Mutational analysis of a minibinder against UPF0145 protein NCTC10665_00277

The target was UPF0145 protein NCTC10665_00277.

Target sequence: MIVTTTPSVEGKQIVEYKQVVFGEVIAGANFMRDFFAGITDVIGGRSSVYERRISRARQDALKELEEKAYALGANAIVGVEVNYTTVGTKSMFMVIASGTAVVVR

Starting minibinder sequence: SEIEEFERLYKRGIRLVNELERAVKDFRRTKSTNRNLSTEELIRIYRRFKKAVKRLFKRMGEEFKDLRKVLKEIKDEDPEIAEKLIKKIRQ

Backbone model:
């Protein structure tokens, strides 16, 4: 599966447009814990944990995007965007990947 | 009092989290029960969901600031009381 932020795949022609596809991850398995942990954290040593969490969430959102495109019979996704929404303390976040599933040759 | 203000803000935080859980649950249900959504319908559903989450996250951010401020004020006056409140949150 070719995944690109550009509207086309360099060196290939779009021969079919399938559908818009999405993948999403909303932070953590426990929203109550994640929300209140951000309030009670005393130390700013959460940056590496946050970076790993959001990096994994991005990967999972993109994987879902690809799975949706594959199920539609696509071989590429164009116009891919990754949108992040966070609470100011970064204890909670949402990642949404979007794009257009296509067939290229 | 500061303790009463903390309890009021704490309960409001719980309500905000419950609203988020409901919004996520409703979004997932809409996706699972509507398998043949058009491009326009999919975009509309995701746009509505993003807007709802952004609004909730903004309110939660304000809640963060308010709770942190009151908890700090309590901690400065009586660290033992603040520690009890922190334990309550972490349950």
């Amino acid at each position: 599966m070719i995944v690109t932020t550009t509207p086309s795949v360099e060196g290939k022609q779009i021969v079919e447009y399938k559908q818009v596809v999405f993948g999403e991850v909303i932070a953590g398995a426990n929203f109550m814990r994640d929300f209140f942990a951000g309030i009670t954290d005393v130390i700013g040593g959460r940056s590496s944990v946050y970076e790993r969490r959001i990096s994994r969430a991005r990967q999972d959102a993109l994987k879902e995007l690809e799975e949706k495109a594959y199920a539609l019979g696509a071989n590429a996704i164009v116009g891919v965007e990754v949108n992040y929404t966070t609470v100011g303390t970064k204890s909670m976040f949402m990642v949404i990947a979007s794009g257009t599933a296509v067939v290229v040759r | 009092s500061e303790i009463e203000e903390f309890e009021r803000l704490y309960k409001r935080g719980i309500r905000l989290v419950n609203e988020l859980e409901r919004a996520v649950k409703d979004f997932r249900r809409t996706k699972s029960t509507n398998r043949n959504l058009s491009t326009e319908e999919l975009i509309r559903i995701y746009r509505r969901f993003k807007k709802a989450v952004k609004r909730l996250f903004k309110r939660m951010g304000e809640e963060f600031k308010d709770l942190r401020k009151v908890l700090k004020e309590i901690k400065d006056e009586d660290p033992e009381i603040a520690e009890k409140l922190i334990k309550k949150i972490r349950q």

All structures and binding outcomes described here were computed, and none was measured by experiment.

1. The first mutant combined V24→H and F64→Q in the binder, and its predicted binding was stronger than that of the starting design. H24 kept the valine's contacts with target I26 and F31. Q64 still lay against target F35, I39 and T89, but added hydrogen bonds to T89, S91 and the F35 backbone. These bonds may explain the gain, although neither mutation was tested alone. This mutant became the template, the running best on which further mutations were made.

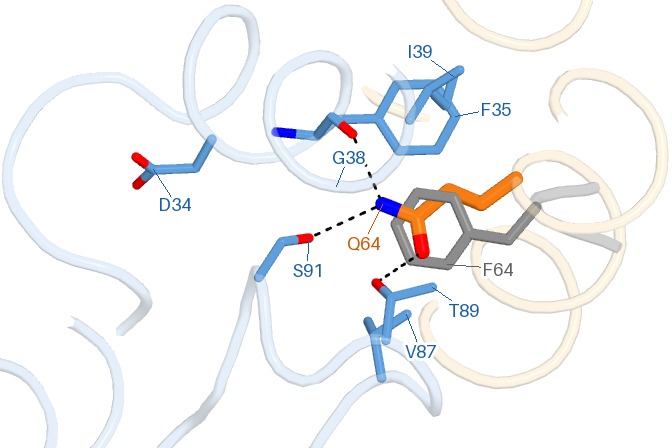
Binder F64→Q, with the old side chain in gray, the new one in orange, and target residues including F35, I39, T89 and S91 in blue. In every panel, a dashed line is a polar contact in that particular model; the text goes by what most predictions agree on, which may be fewer bonds.

2. With L20→W and K50→Q, the modelled interaction was about the same. On helix 1, the tryptophan reached beyond target F31 to I26 and M92, while on helix 2 the glutamine kept target I96 but lost M94. Gains and losses may have cancelled, and the template was retained.

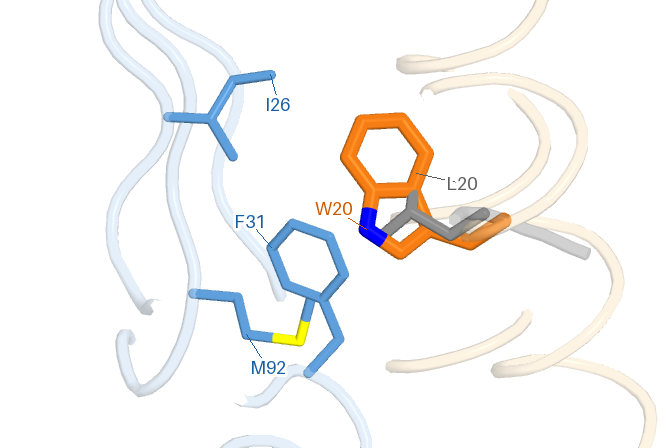
Binder L20→W beside target I26, F31 and M92.

3. T39→N and I89→M were predicted to strengthen binding. On helix 2, N39 exchanged a hydrogen bond to target Q19 for one to the backbone of V20. On helix 3, M89 touched target I39 as well as F36 and T40, suggesting that a longer, flexible side chain suited this largely nonpolar patch. Either could have contributed, and both entered the template.

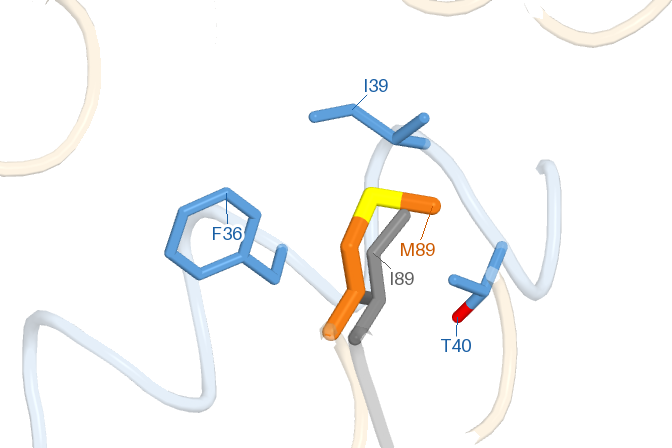
Binder I89→M with target F36, I39 and T40.

4. The helix 1 mutant carrying Y10→I and V17→I was less likely to bind, by the model, and was set aside. I10 still met target F36, and I17 still met F31, M32 and F35, but binder I14 lost contact with F36. Extra bulk at position 17 may have disturbed the fit against the target helix.

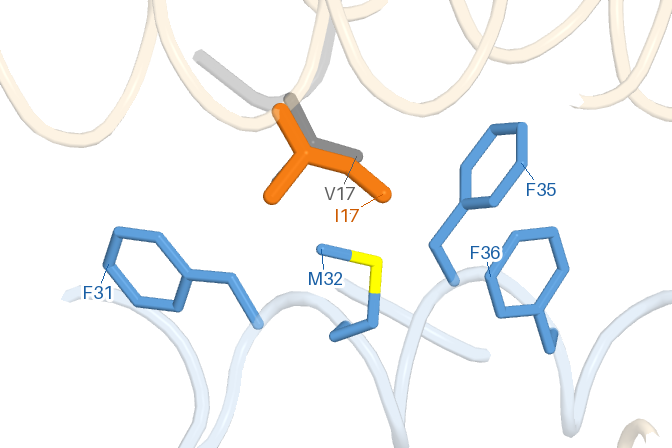
Binder V17→I among target F31, M32, F35 and F36.

5. L42→I and L67→M, both on helix 2, left predicted binding essentially unchanged. I42 added target F22 to its contacts with Q19 and V20, and M67 reached target F36 as well as I39. The additional nonpolar contact brought no evident benefit, and neither mutation was kept.

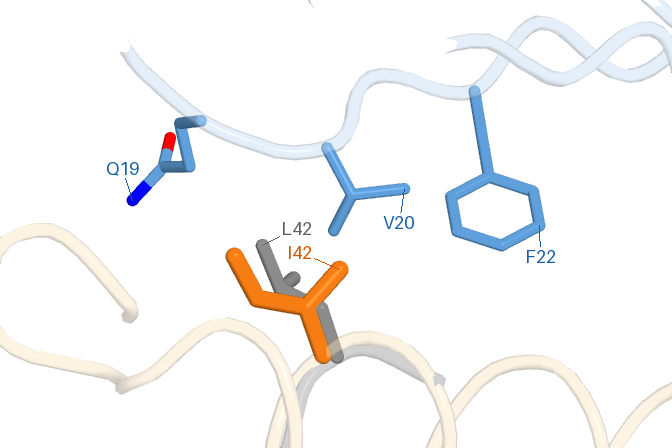
Binder L42→I next to target Q19, V20 and F22.

6. When V17→L was paired with Y46→K, the modelled interaction became far weaker. Binder Y46 had rested on target F22, E24 and I96 and hydrogen-bonded to E24. The lysine left E24, forming a salt bridge with target E81 and hydrogen bonds to N83 and S98, while L17 gained target F36. The new polar contacts may have been a poor substitute for the ring and its bond, though the larger residue at 17 could also have been costly. The mutant was discarded.

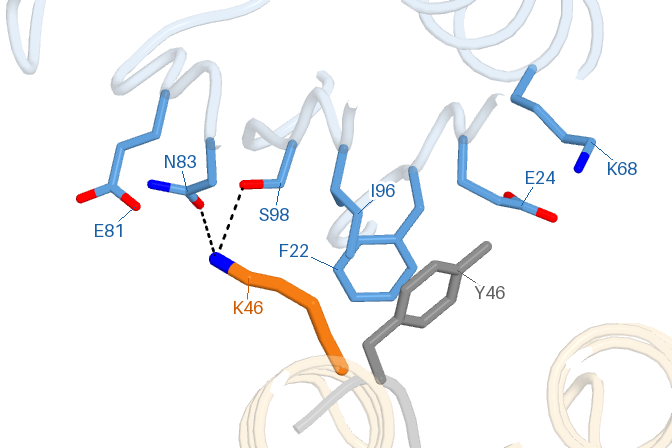
Binder Y46→K with target residues including F22, E24, E81, N83 and S98.

7. Y46→P with L67→I made the binder far less likely to bind, by the model, and the template stood. The complex could not be placed reliably, so no contacts could be interpreted. Proline lacks a backbone amide hydrogen and may have distorted helix 2, besides removing the group that had bonded to target E24.

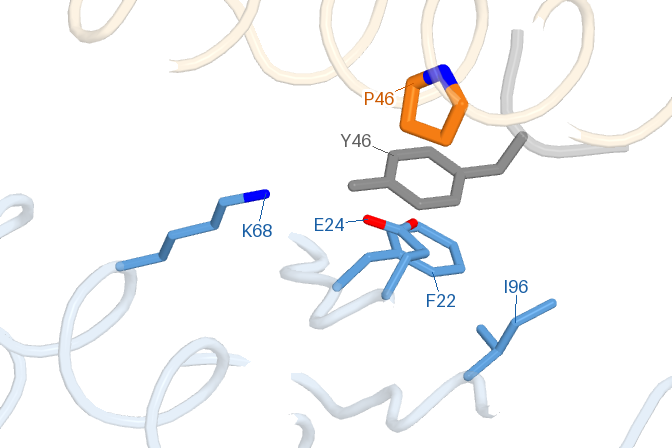
Binder Y46→P shown with target F22, E24, K68 and I96.

8. Predicted binding stayed about level with Y10→S and F27→I, which were not carried forward. The serine only grazed target F36, while the isoleucine preserved the contact with target E24, and binder R28 gained a salt bridge to target E64. Neither of these helix 1 aromatic rings appeared essential.

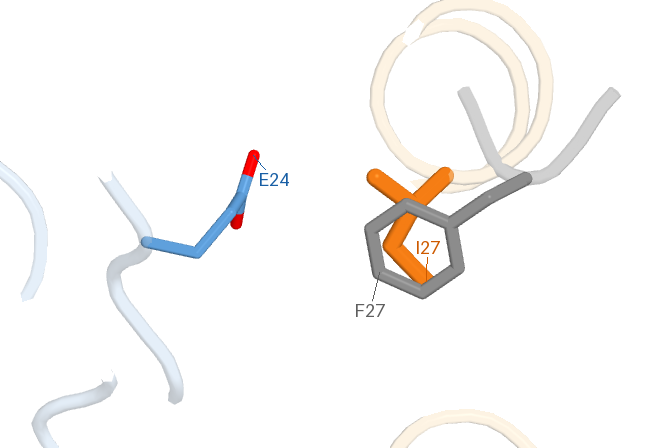
Binder F27→I beside target E24.

9. K31→E and M89→P were predicted to weaken binding greatly. The charge reversal on helix 1 gained a salt bridge to target K68, but replaced the bridge to target E24 with a pairing of like charges. P89 lost the methionine's hold on target F36, I39 and T40, and the hydrogen bond from binder Y46 to E24 also disappeared. Either mutation could account for the decline, and both were dropped.

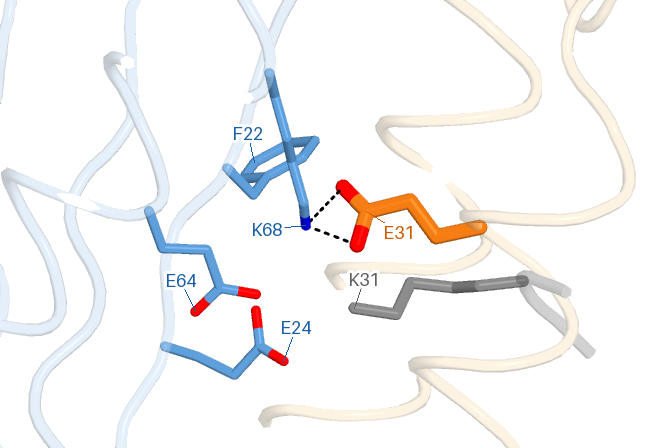
Binder K31→E with target F22, E24, E64 and K68.

10. The helix 2 pair K50→R and G61→H gave weaker predicted binding and was not adopted. R50 added a hydrogen bond to target T85, and H61 lay against target V87 and G88, where glycine had hardly reached V87. However, binder F57 lost target T86, and binder Q64 no longer nestled against T89. The added bulk may have displaced neighbours that were already well seated.

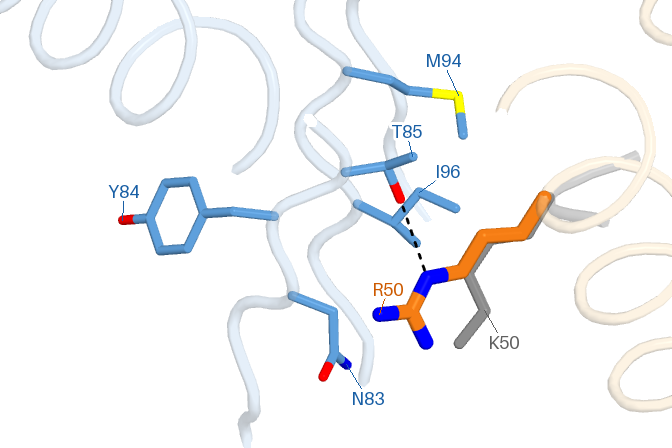
Binder K50→R near target N83, T85, M94 and I96.

11. The modelled interaction weakened with E21→D and F49→S, leaving the template in place. D21 still touched target F31, whereas S49 on helix 2 lost the phenylalanine's contacts with target I26 and M94. Binder K31 and Y46 also lost their bonds to target E24. Removal of a large nonpolar side chain from the target's strands seemed the likelier cause.

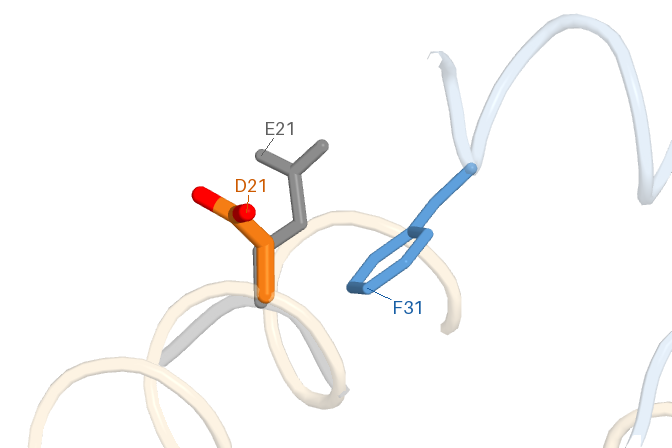
Binder E21→D beside target F31.

12. The mutant bearing Y46→H and R68→I was more likely to bind, by the model. H46 retained the contact with target F22 and the hydrogen bond to E24, which lysine had not fully reproduced. I68 gave up the arginine's hydrogen bond to the target G38 backbone, but touched V42 in addition to I39, and binder K72 gained target I43. A nonpolar residue plausibly suited this stretch of target helix, although the two effects were not separated. This became the template.

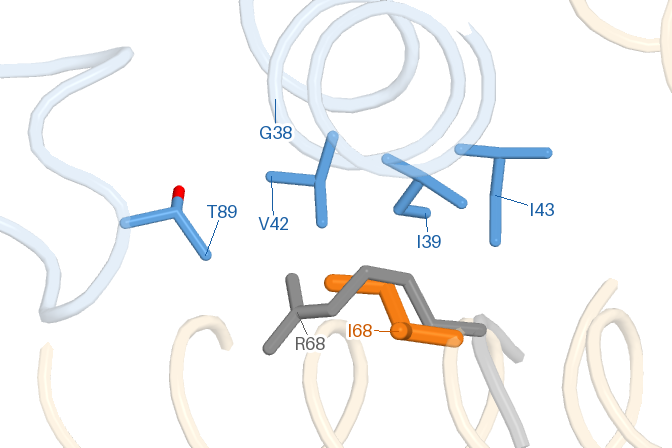
Binder R68→I with target residues including G38, I39, V42 and I43.

13. Predicted binding was weaker after H24→L and F57→M, and neither was retained. L24 still met target I26 and F31, and M57 on helix 2 met the same target residues as the phenylalanine: T85, T86, V87, M92 and F93. The contacts therefore did not explain the loss.

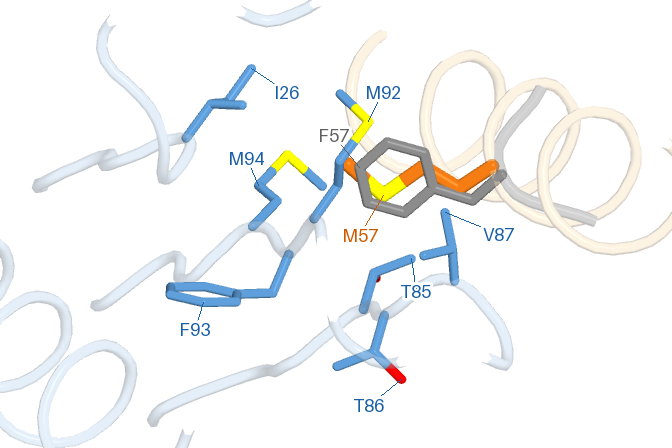
Binder F57→M among target T85, T86, V87, M92 and F93.

14. Combining F57→W with Q64→M made the modelled interaction far weaker. W57 kept the phenylalanine's partners, but binder K50 lost target M94 and binder L42 lost V20. M64 gained target V87 while forfeiting the glutamine's hydrogen bonds to F35, T89 and S91. Both an oversized ring and the missing bonds may have mattered, and the template was unchanged.

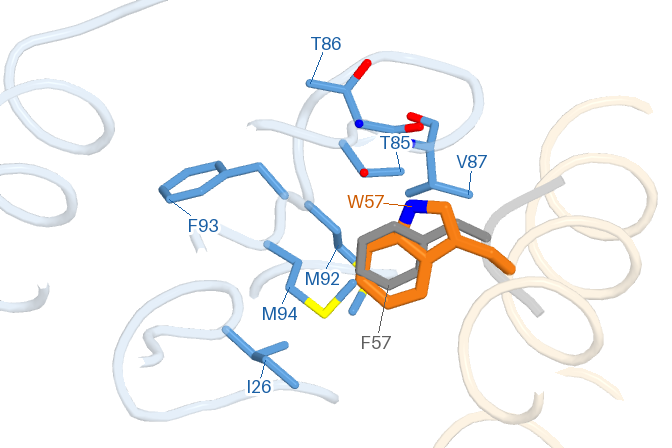
Binder F57→W with target residues including T85, V87, M92, F93 and M94.

15. E63→Q and L71→I, on helix 2, had no clear effect on predicted binding and were not kept. Q63 remained against target F35 and I71 against target I43, although binder K72 lost I43. The charge at 63 and the exact branching at 71 appeared to matter little.

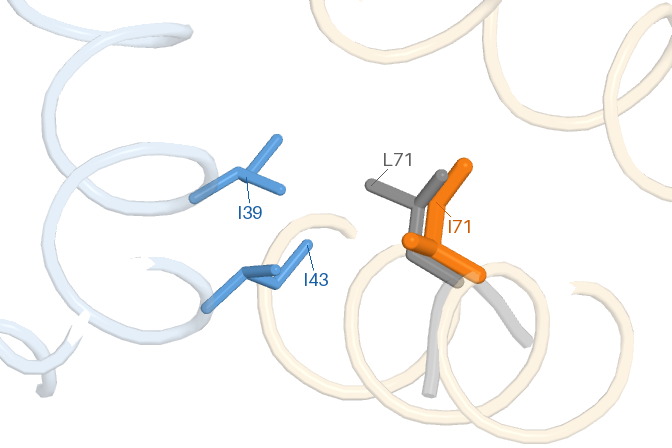
Binder L71→I near target I39 and I43.

16. By the model, the mutant with K31→W and L71→E was far less likely to bind. W31 leaned on target F22 but could not form the salt bridge to E24, and the charged E71 lost contact with the nonpolar target I43. The binder shifted, with its V17 leaving target F31 and F35 and its I14 leaving M32. Losing anchors at separate sites may have allowed this movement, and the mutant was rejected.

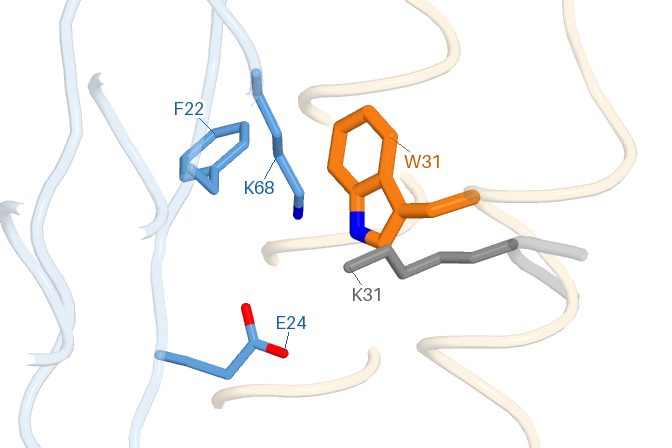
Binder K31→W beside target F22, E24 and K68.

17. H24→L together with F57→W gave much weaker predicted binding, so the template stood. Both positions kept their partners, and W57 added a hydrogen bond to the target T85 backbone, but binder K50 again lost target M94. Because mutant 13 also carried L24, the larger drop implied that tryptophan was less suitable than methionine at 57, perhaps through crowding.

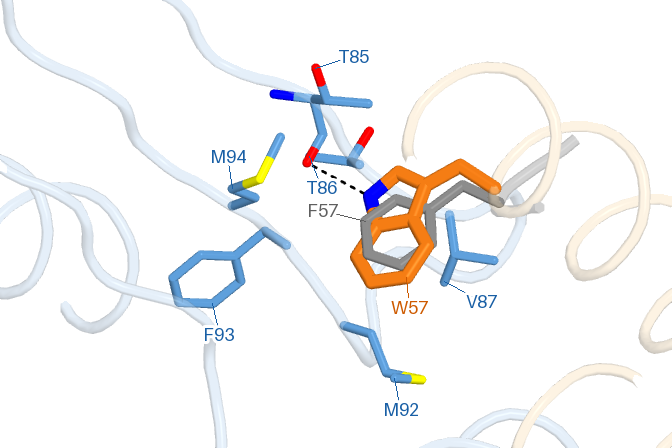
Binder F57→W amid target T85, T86, V87, M92, F93 and M94.

18. The modelled interaction held roughly steady with I14→V and E21→A, which were not adopted. Despite their smaller size, V14 still reached target M32 and F36, and A21 still reached F31. This tolerance at 21 supported F49→S as the main source of the loss in mutant 11.

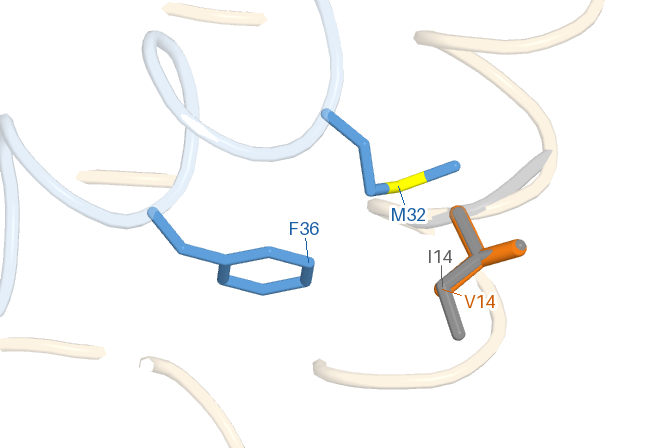
Binder I14→V with target M32 and F36.

19. I14→L and L67→W were predicted to weaken binding and were left out. L14 kept target M32 but lost F36, while W67 spread from target I39 onto F35 and F36. Farther away, binder F49 lost target I26 as binder L20 and V53 gained it. Since methionine had been tolerated at 67, the bulkier ring may have forced a less favorable arrangement, though L14 could share the responsibility.

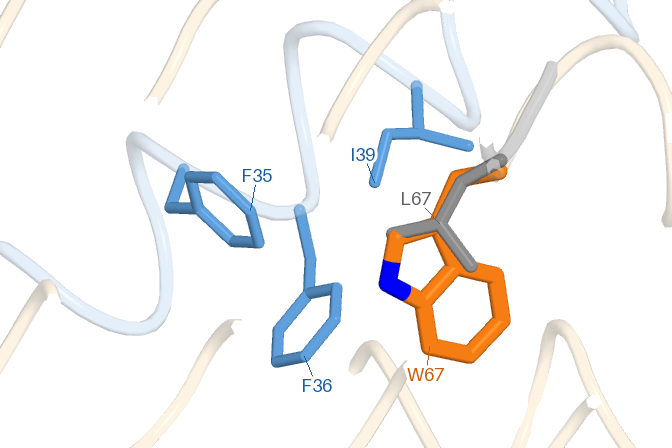
Binder L67→W beside target F35, F36 and I39.

The best design overall was mutant 12, which carried V24→H, T39→N, Y46→H, F64→Q, R68→I and I89→M. Its predicted binding was far stronger than that of the starting design, and its interface was modelled with confidence.

Final sequence: SEIEEFERLYKRGIRLVNELERAHKDFRRTKSTNRNLSNEELIRIHRRFKKAVKRLFKRMGEEQKDLIKVLKEIKDEDPEIAEKLIKKMRQ

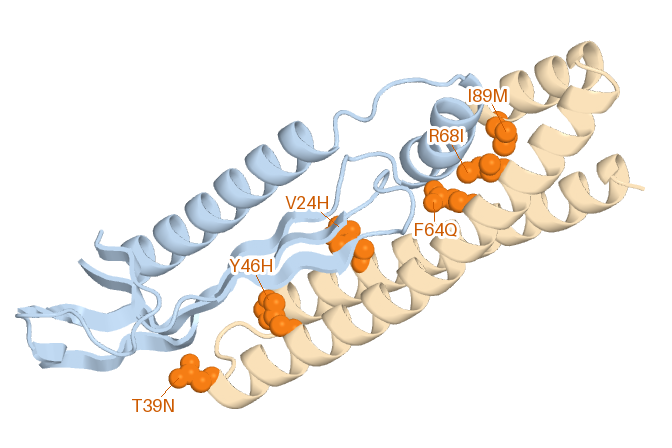
The whole final complex, with the target in pale blue, the binder in pale orange and the side chains that differ from the start as orange spheres.

Taken together, the predictions favored a binder that covered two largely nonpolar target surfaces, although paired mutations left the role of each position an inference. The helical surface of target F31, M32, F35, F36, I39, V42 and I43 was best met by moderately sized nonpolar side chains, as in binder I14, V17, L67, I68, L71 and M89. On the strands, the favored residues were phenylalanines at binder 49, against target I26 and M94, and at binder 57, against target T85 to V87, M92 and F93.

Around these surfaces, the predictions favored specific polar partners. Binder Q64 hydrogen-bonded to the target F35 backbone, T89 and S91, and binder N39 to the target V20 backbone. Target E24 was best served by a lysine at binder 31 and a hydrogen-bonding ring, histidine or tyrosine, at 46. Binder positions 10, 21, 27 and 63 appeared more permissive.

The changes to avoid, by the model, were prolines in the contacting helices, loss of the partners of target E24, a small polar residue at binder 49, a negative charge at 71, and extra bulk at 17, 57 or 61, along with tryptophan at 67. Additional contacts alone did not reliably strengthen predicted binding, particularly when they displaced existing ones.